The target is a DJ-1/PfpI domain-containing protein from a Micrarchaeota archaeon.

Target sequence: MRALIISNHKGVTDREITVIRKALERAGHTAKLASLTRNSILTKEGTEFKPDFAIFEVNPDFFDAVFVVGEGAAEFAGRRDVLSVVRAIALRGKVCGGITNGPLVLGAAGILGGKKATVYPKREAIKELIQDNARYSNEHVVSDGNIVTADDPESIEDFVKEVLQHI

Starting minibinder: NNEENAAALYALVVLLEGDDEDDLELMAKVAEQVNVEENPEKMVKMLMKETGISEEKAKKLVDAIEKYKKGEIDKEEFKKKLKELR

Structure prediction before any mutation:
Amino acid sequence: MRALIISNHKGVTDREITVIRKALERAGHTAKLASLTRNSILTKEGTEFKPDFAIFEVNPDFFDAVFVVGEGAAEFAGRRDVLSVVRAIALRGKVCGGITNGPLVLGAAGILGGKKATVYPKREAIKELIQDNARYSNEHVVSDGNIVTADDPESIEDFVKEVLQHI
Amino acid sequence: NNEENAAALYALVVLLEGDDEDDLELMAKVAEQVNVEENPEKMVKMLMKETGISEEKAKKLVDAIEKYKKGEIDKEEFKKKLKELR
């Protein structure tokens, strides 16, 4: 399968990208990285990752999973170009995941209605999920159908373990 | 089940601790998810465990939820009780 990891250019940790990518590749899957542009993603640790795609270059029909990662992903809740990619993959019944503020993007894409989900445990983030009709759960990793969410970069390993059970 | 009640009760306390009046409508929506067939004392203890709020506040919140879910008070009365807990 082919998975798409979406990160902002800032506000992501190394492990939110590398743990997902390595786990998927070890399982025989392809993982591609996208951001708003092809400019490098600069992680909180100072590592640079070059995206494979700018978001406008993504054809969502080529992907069987999407993962929105990082604290910086919160800015994508207002970006139609990112939301349309997530929504298009979700409408094909594919696995959609989010970690840290990535769940806010899933909510804004309209795919969390009636679903259990978690997010970084900040009052405004929790309120946003509830406003998007998610059933907020105060757990570290939550799955409901094809949706997998996690609260925090420290939950990344449990997040990918859960993701691998769905693909 | 117990985990679904814990999540809903936690979300209610998160919204209650804000001061935005629009959150009272969201709280009514979340309260509809609570299963009130459980022992009220278990819900009080669950709230205290999950959120750390006082026993007194937990008891008042659980009582308001039960009355709302059983139809003993309407949504506007429920929201008024929530506002008083703030």

All structures and binding effects described here were computed, not measured.

## Design 1: positions 7 and 33

Ala7→Ser/Gln33→Tyr was predicted to improve binding greatly, and the design became the parent. In the binder's first helix, Ser7 kept alanine's packing against target Ser137 and added a hydrogen bond to the backbone of Asn138. In the second helix, Tyr33 lay against target Arg135, which glutamine had only grazed. Either change could have supplied the gain.

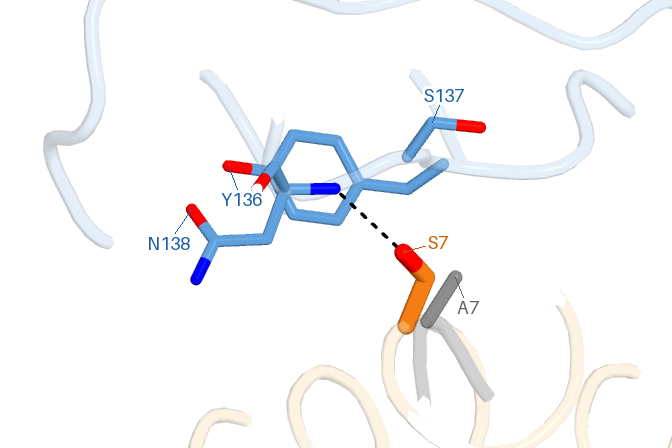
Ala7→Ser beside target Tyr136, Ser137 and Asn138, with the old side chain gray, the new one orange and target residues blue. Each close-up shows one of several predicted models, with close polar atoms joined by dashes; the description keeps to bonds found in a majority of the models.

## Design 2: positions 29 and 33

Lys29→Arg/Tyr33→Gln left predicted affinity about the same, and the parent stayed. Arg29 preserved the hydrogen bond to target Asn133 and added one to the backbone of Ile130, while Gln33 gave up the packing on Arg135. The effects may have cancelled, or both may have been small.

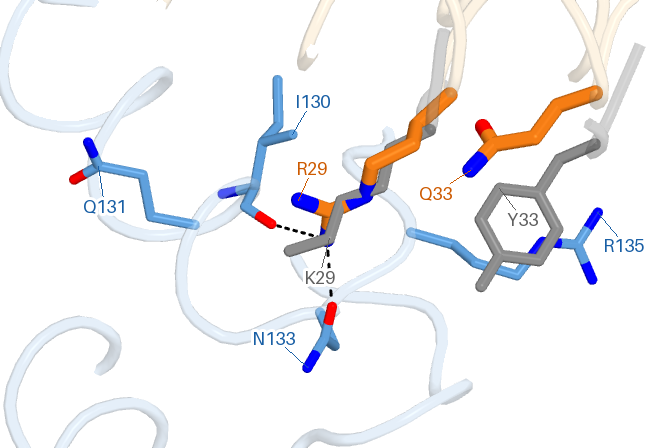
Lys29→Arg/Tyr33→Gln with target Ile130, Gln131, Asn133 and Arg135.

## Design 3: position 20

Asp20→Phe was predicted to impair binding and was dropped. From a binder loop, aspartate had formed a salt bridge with target Lys127; phenylalanine merely brushed Lys127 and Arg123. A carboxylate probably suited this basic patch better than a ring, although the binder's Asp22 picked up a bridge to Lys127.

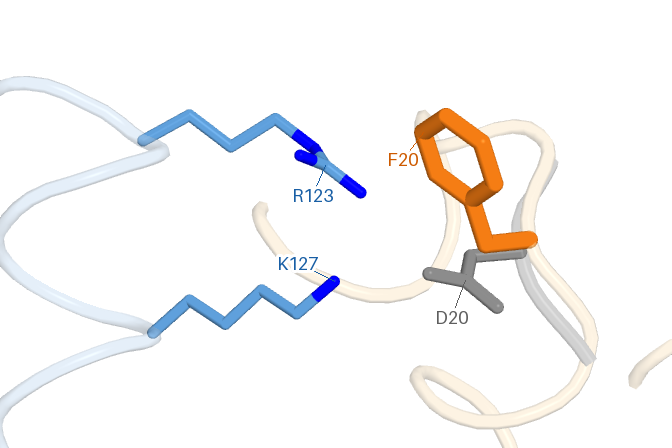
Asp20→Phe near target Arg123 and Lys127.

## Design 4: position 26

With Leu26→Ala, predicted affinity was higher, and this design became the parent. Leucine in the second helix had packed against target Lys127, Ile130 and Gln131, whereas alanine made only light contact. Binder Asp22 now rested on Lys127, and Lys29 on Ile130, so removing bulk may have let neighboring residues settle against the target helix.

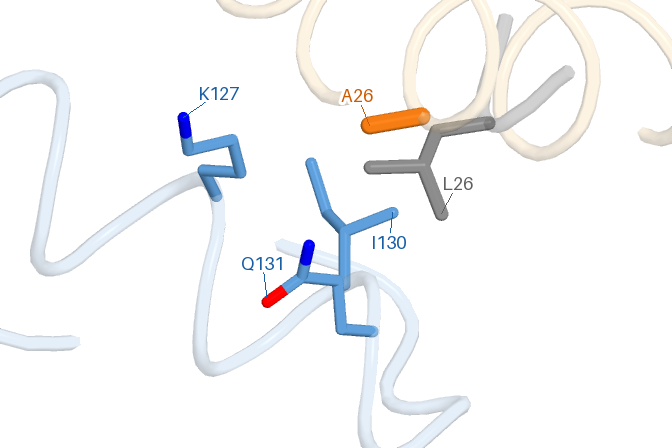
Leu26→Ala facing target Lys127, Ile130 and Gln131.

## Design 5: positions 10 and 15

Predicted affinity was far lower for Tyr10→Phe/Leu15→Ala, which was discarded. In the parent's first helix, Tyr10 had packed against target Tyr136 and Asn138, and Leu15 against Lys127. No reliable bound arrangement emerged for the new design, so the loss of the tyrosine hydroxyl could not be separated from that of leucine's nonpolar bulk.

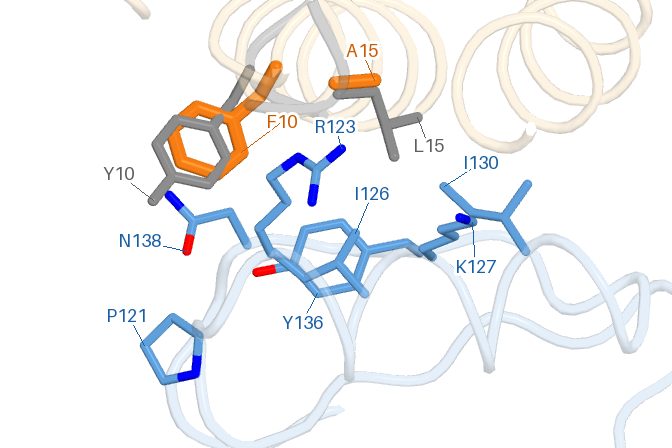
Tyr10→Phe/Leu15→Ala with target Pro121, Arg123, Ile126, Lys127, Ile130, Tyr136 and Asn138.

## Design 6: position 4

Glu4→Asp had little effect on predicted affinity and was not kept. Near the start of the first helix, the shorter acid lost its packing on target Lys116 but retained the salt bridge, suggesting that the extra length contributed little.

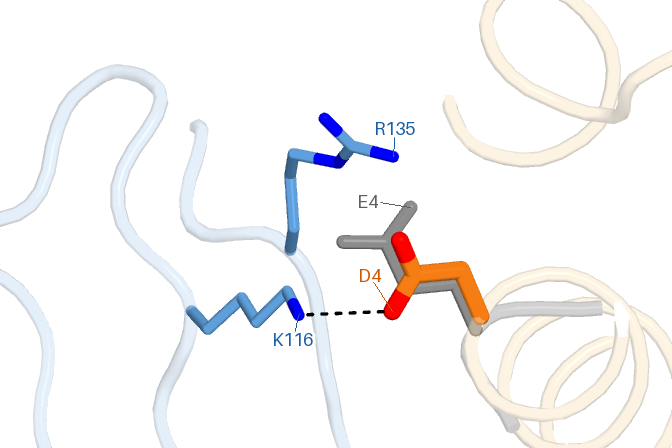
Glu4→Asp near target Lys116 and Arg135.

## Design 7: position 7

Ser7→Trp was predicted to impair binding severely, so serine remained. It had fitted against target Ser137 and Asn138, hydrogen-bonding to the latter's backbone. With tryptophan, the binder could not be placed with confidence. The indole was probably too large for a site that had accommodated alanine and serine.

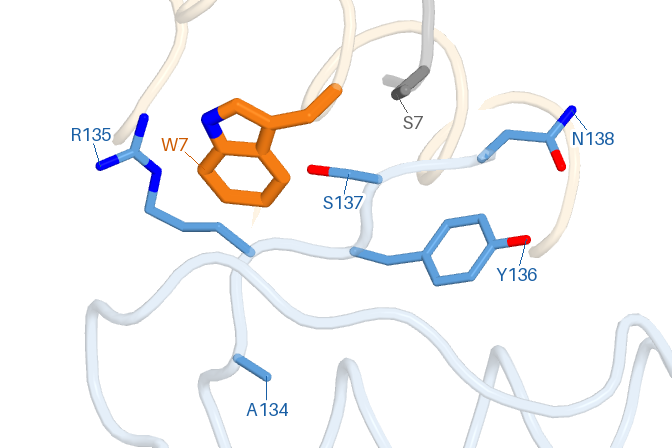
Ser7→Trp beside target Ala134, Arg135, Tyr136, Ser137 and Asn138.

## Design 8: position 14

After Val14→Ile, predicted affinity was essentially unchanged, as was the parent. Both branched side chains packed against target Arg123 from the first helix. Neither the extra carbon nor a new salt bridge between binder Glu4 and target Arg135 brought an evident benefit.

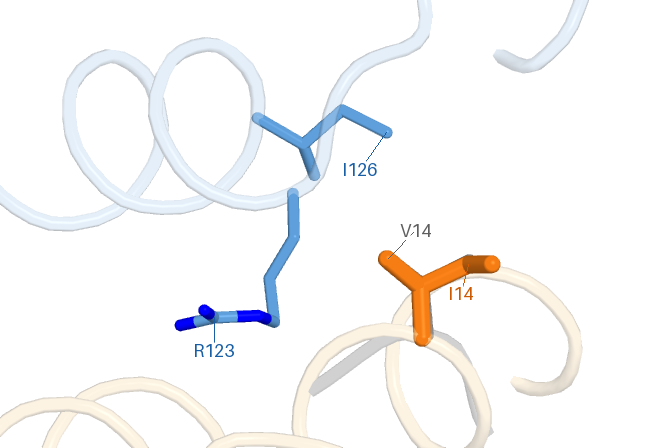
Val14→Ile next to target Arg123 and Ile126.

## Design 9: position 17

Glu17→Gln made no appreciable difference to predicted binding and was set aside. Acid and amide alike, at the end of the first helix, scarcely reached target Arg123. The charge was probably too peripheral to matter.

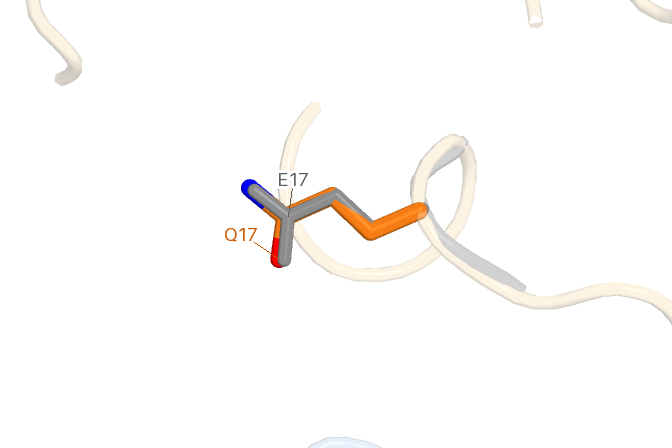
Glu17→Gln, with no target residue close enough to be drawn.

## Design 10: positions 10 and 23

Tyr10→Leu/Asp23→Gln gave much lower predicted affinity and was not carried forward. It removed the ring that lay against target Tyr136 and Asn138, along with the second-helix carboxylate that bridged to Arg123 and Lys127. The modelled complex was too uncertain to interpret, and this design alone could not apportion the loss.

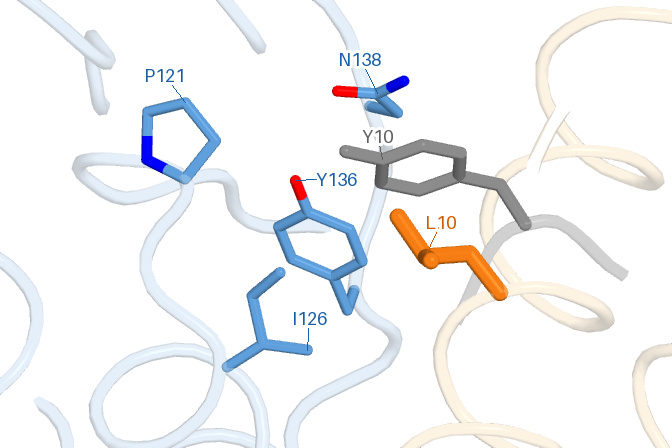
Tyr10→Leu with target Pro121, Ile126, Tyr136 and Asn138.

## Design 11: position 22

Predicted affinity was lower with Asp22→Trp, and the parent was retained. Aspartate, early in the second helix, had packed against target Lys127. Despite its size, tryptophan only skimmed Lys127 and Gln131, apparently offering no packing to make up for the loss of an acid beside a lysine.

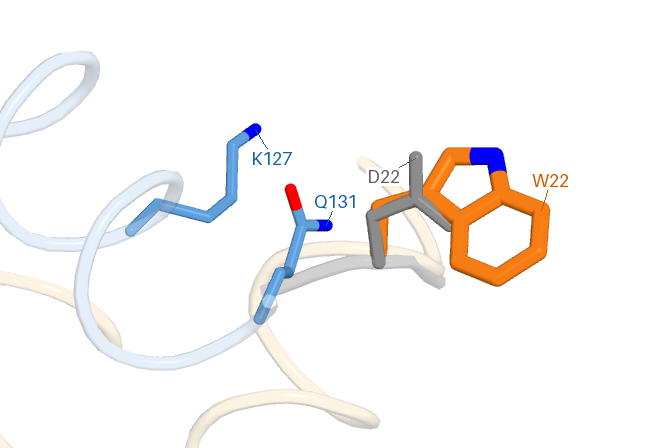
Asp22→Trp near target Lys127 and Gln131.

## Design 12: positions 30 and 50

The pair Val30→Tyr/Glu50→His was predicted to impair binding sharply and was abandoned. Val30 in the second helix had packed on target Ile130, while Glu50 in the third had hardly met Asn138. No dependable complex was obtained. Crowding by tyrosine was a plausible cause, but neither change was tested alone.

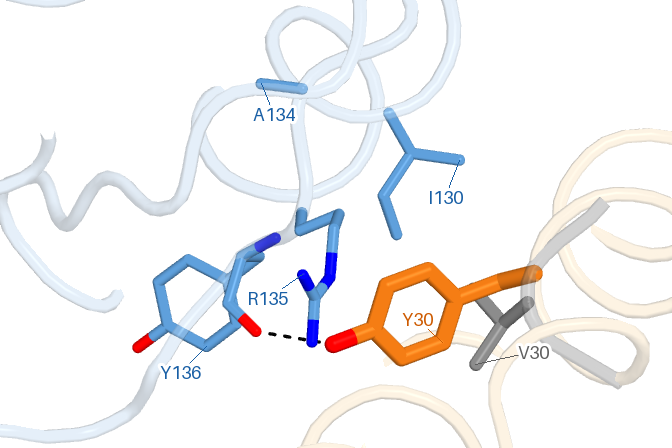
Val30→Tyr with target Ile130, Ala134, Arg135 and Tyr136.

## Design 13: position 23

On its own, Asp23→Gln lowered predicted affinity, and it was not adopted. Glutamine still packed against target Lys127 but lost aspartate's salt bridges to Lys127 and Arg123, so it seemed to occupy the space without the compensating attraction. The decline was milder than in design 10, implicating Tyr10→Leu in that larger loss.

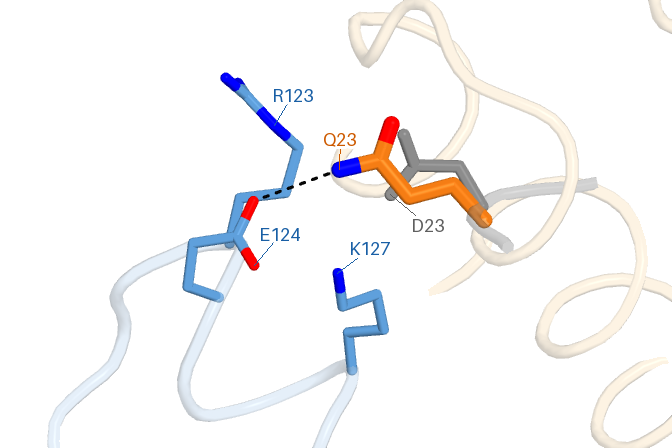
Asp23→Gln facing target Arg123, Glu124 and Lys127.

## Design 14: position 14

For Val14→Leu, predicted affinity stayed about level, and valine was kept. Leucine reached target Ile126 as well as Arg123. Elsewhere, binder Glu4 switched its salt bridge from target Lys116 to Arg135, and binder Asp22 gained one with target Lys127. As with isoleucine, a larger aliphatic side chain was tolerated without clear advantage.

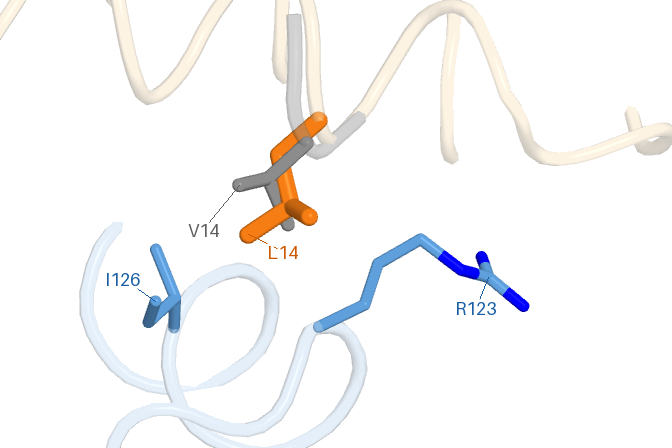
Val14→Leu next to target Arg123 and Ile126.

## Design 15: position 31

Ala31→Val was neutral for predicted binding, and the parent stood. Neither residue at this second-helix position made lasting contact with the target. Binder Glu4 gained a salt bridge to target Arg135, again without noticeable effect.

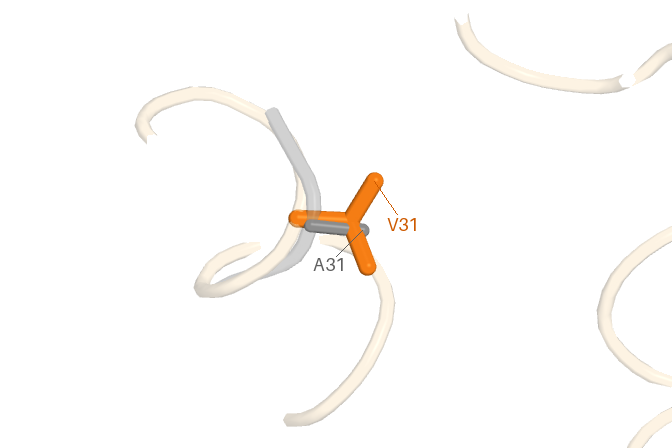
Ala31→Val, with no target residue near enough to be shown.

## Design 16: position 23

Asp23→Gly was predicted to improve binding, and the design became the parent. Glycine surrendered the salt bridges to target Arg123 and Lys127 and made little contact itself. However, Arg123 now hydrogen-bonded to the backbone of binder Val14 and Leu15 and formed a salt bridge with binder Asp20. Removing the side chain may have freed the arginine to reach these partners, something the bulkier glutamine had not done.

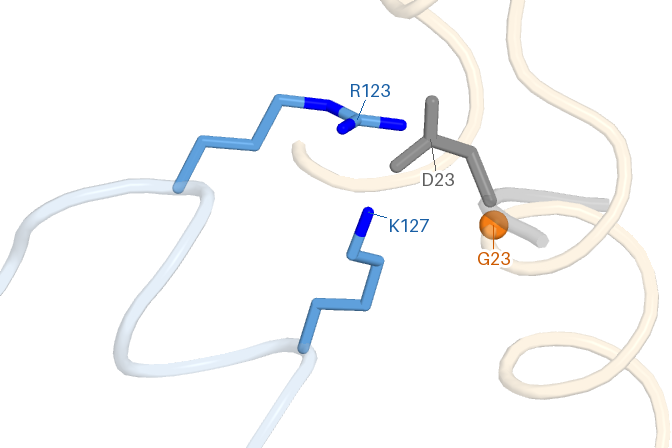
Asp23→Gly facing target Arg123 and Lys127.

## Design 17: position 22

Asp22→Lys led to lower predicted affinity and was dropped. In the new parent, Asp22 had packed against target Lys127, formed a salt bridge with it and hydrogen-bonded to Gln131. Lysine made only glancing contact with either, probably repelled by the like charge. Target Arg123 also lost its bonds to binder Asp20 and the Leu15 backbone.

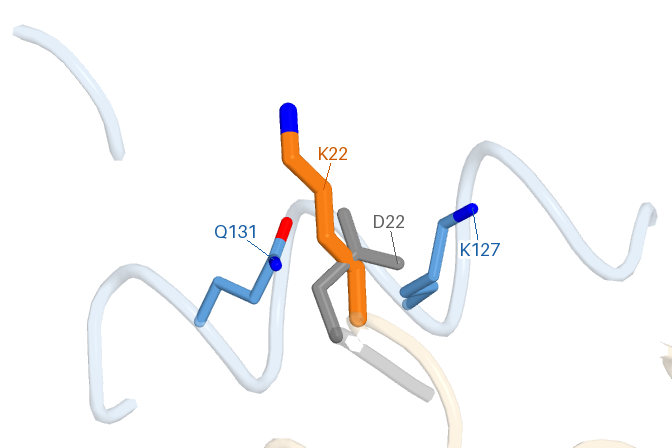
Asp22→Lys near target Lys127 and Gln131.

## What the predictions favor

The best design was design 16, carrying Ala7→Ser/Asp23→Gly/Leu26→Ala/Gln33→Tyr. Its predicted affinity was far higher than that of the starting minibinder, and its interface was modelled with confidence.

Final sequence: NNEENASALYALVVLLEGDDEDGLEAMAKVAEYVNVEENPEKMVKMLMKETGISEEKAKKLVDAIEKYKKGEIDKEEFKKKLKELR

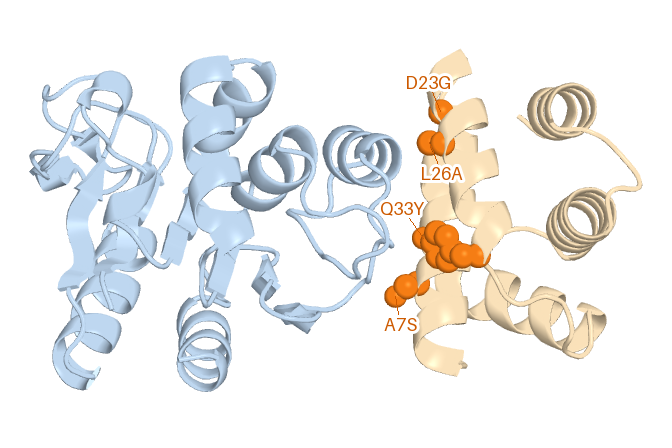
The final complex, with the target pale blue, the binder pale orange and side chains that differ from the start as orange spheres.

Along the target loop from Arg135 to Asn138, the predictions favored a small residue at binder position 7, with serine able to bond to the backbone, and retention of Tyr10. Tyr33 covered Arg135, although its separate value was not established.

Against the target helix, they favored acids at binder positions 20 and 22 to meet Arg123 and Lys127, together with minimal side chains nearby: glycine at 23 and alanine at 26. Valine, isoleucine and leucine served about equally at 14. Leu15 on target Lys127 and Val30 on target Ile130 supplied nonpolar packing, though neither was changed alone. At 29, lysine or arginine could hydrogen-bond to target Asn133. Binder positions 4, 17 and 31 tolerated conservative changes.

The predictions argued against tryptophan at 7, aromatic rings in place of the acids at 20 and 22, a positive charge at 22 and glutamine at 23. Replacing Tyr10 or enlarging Val30 also looked risky, on evidence from paired changes.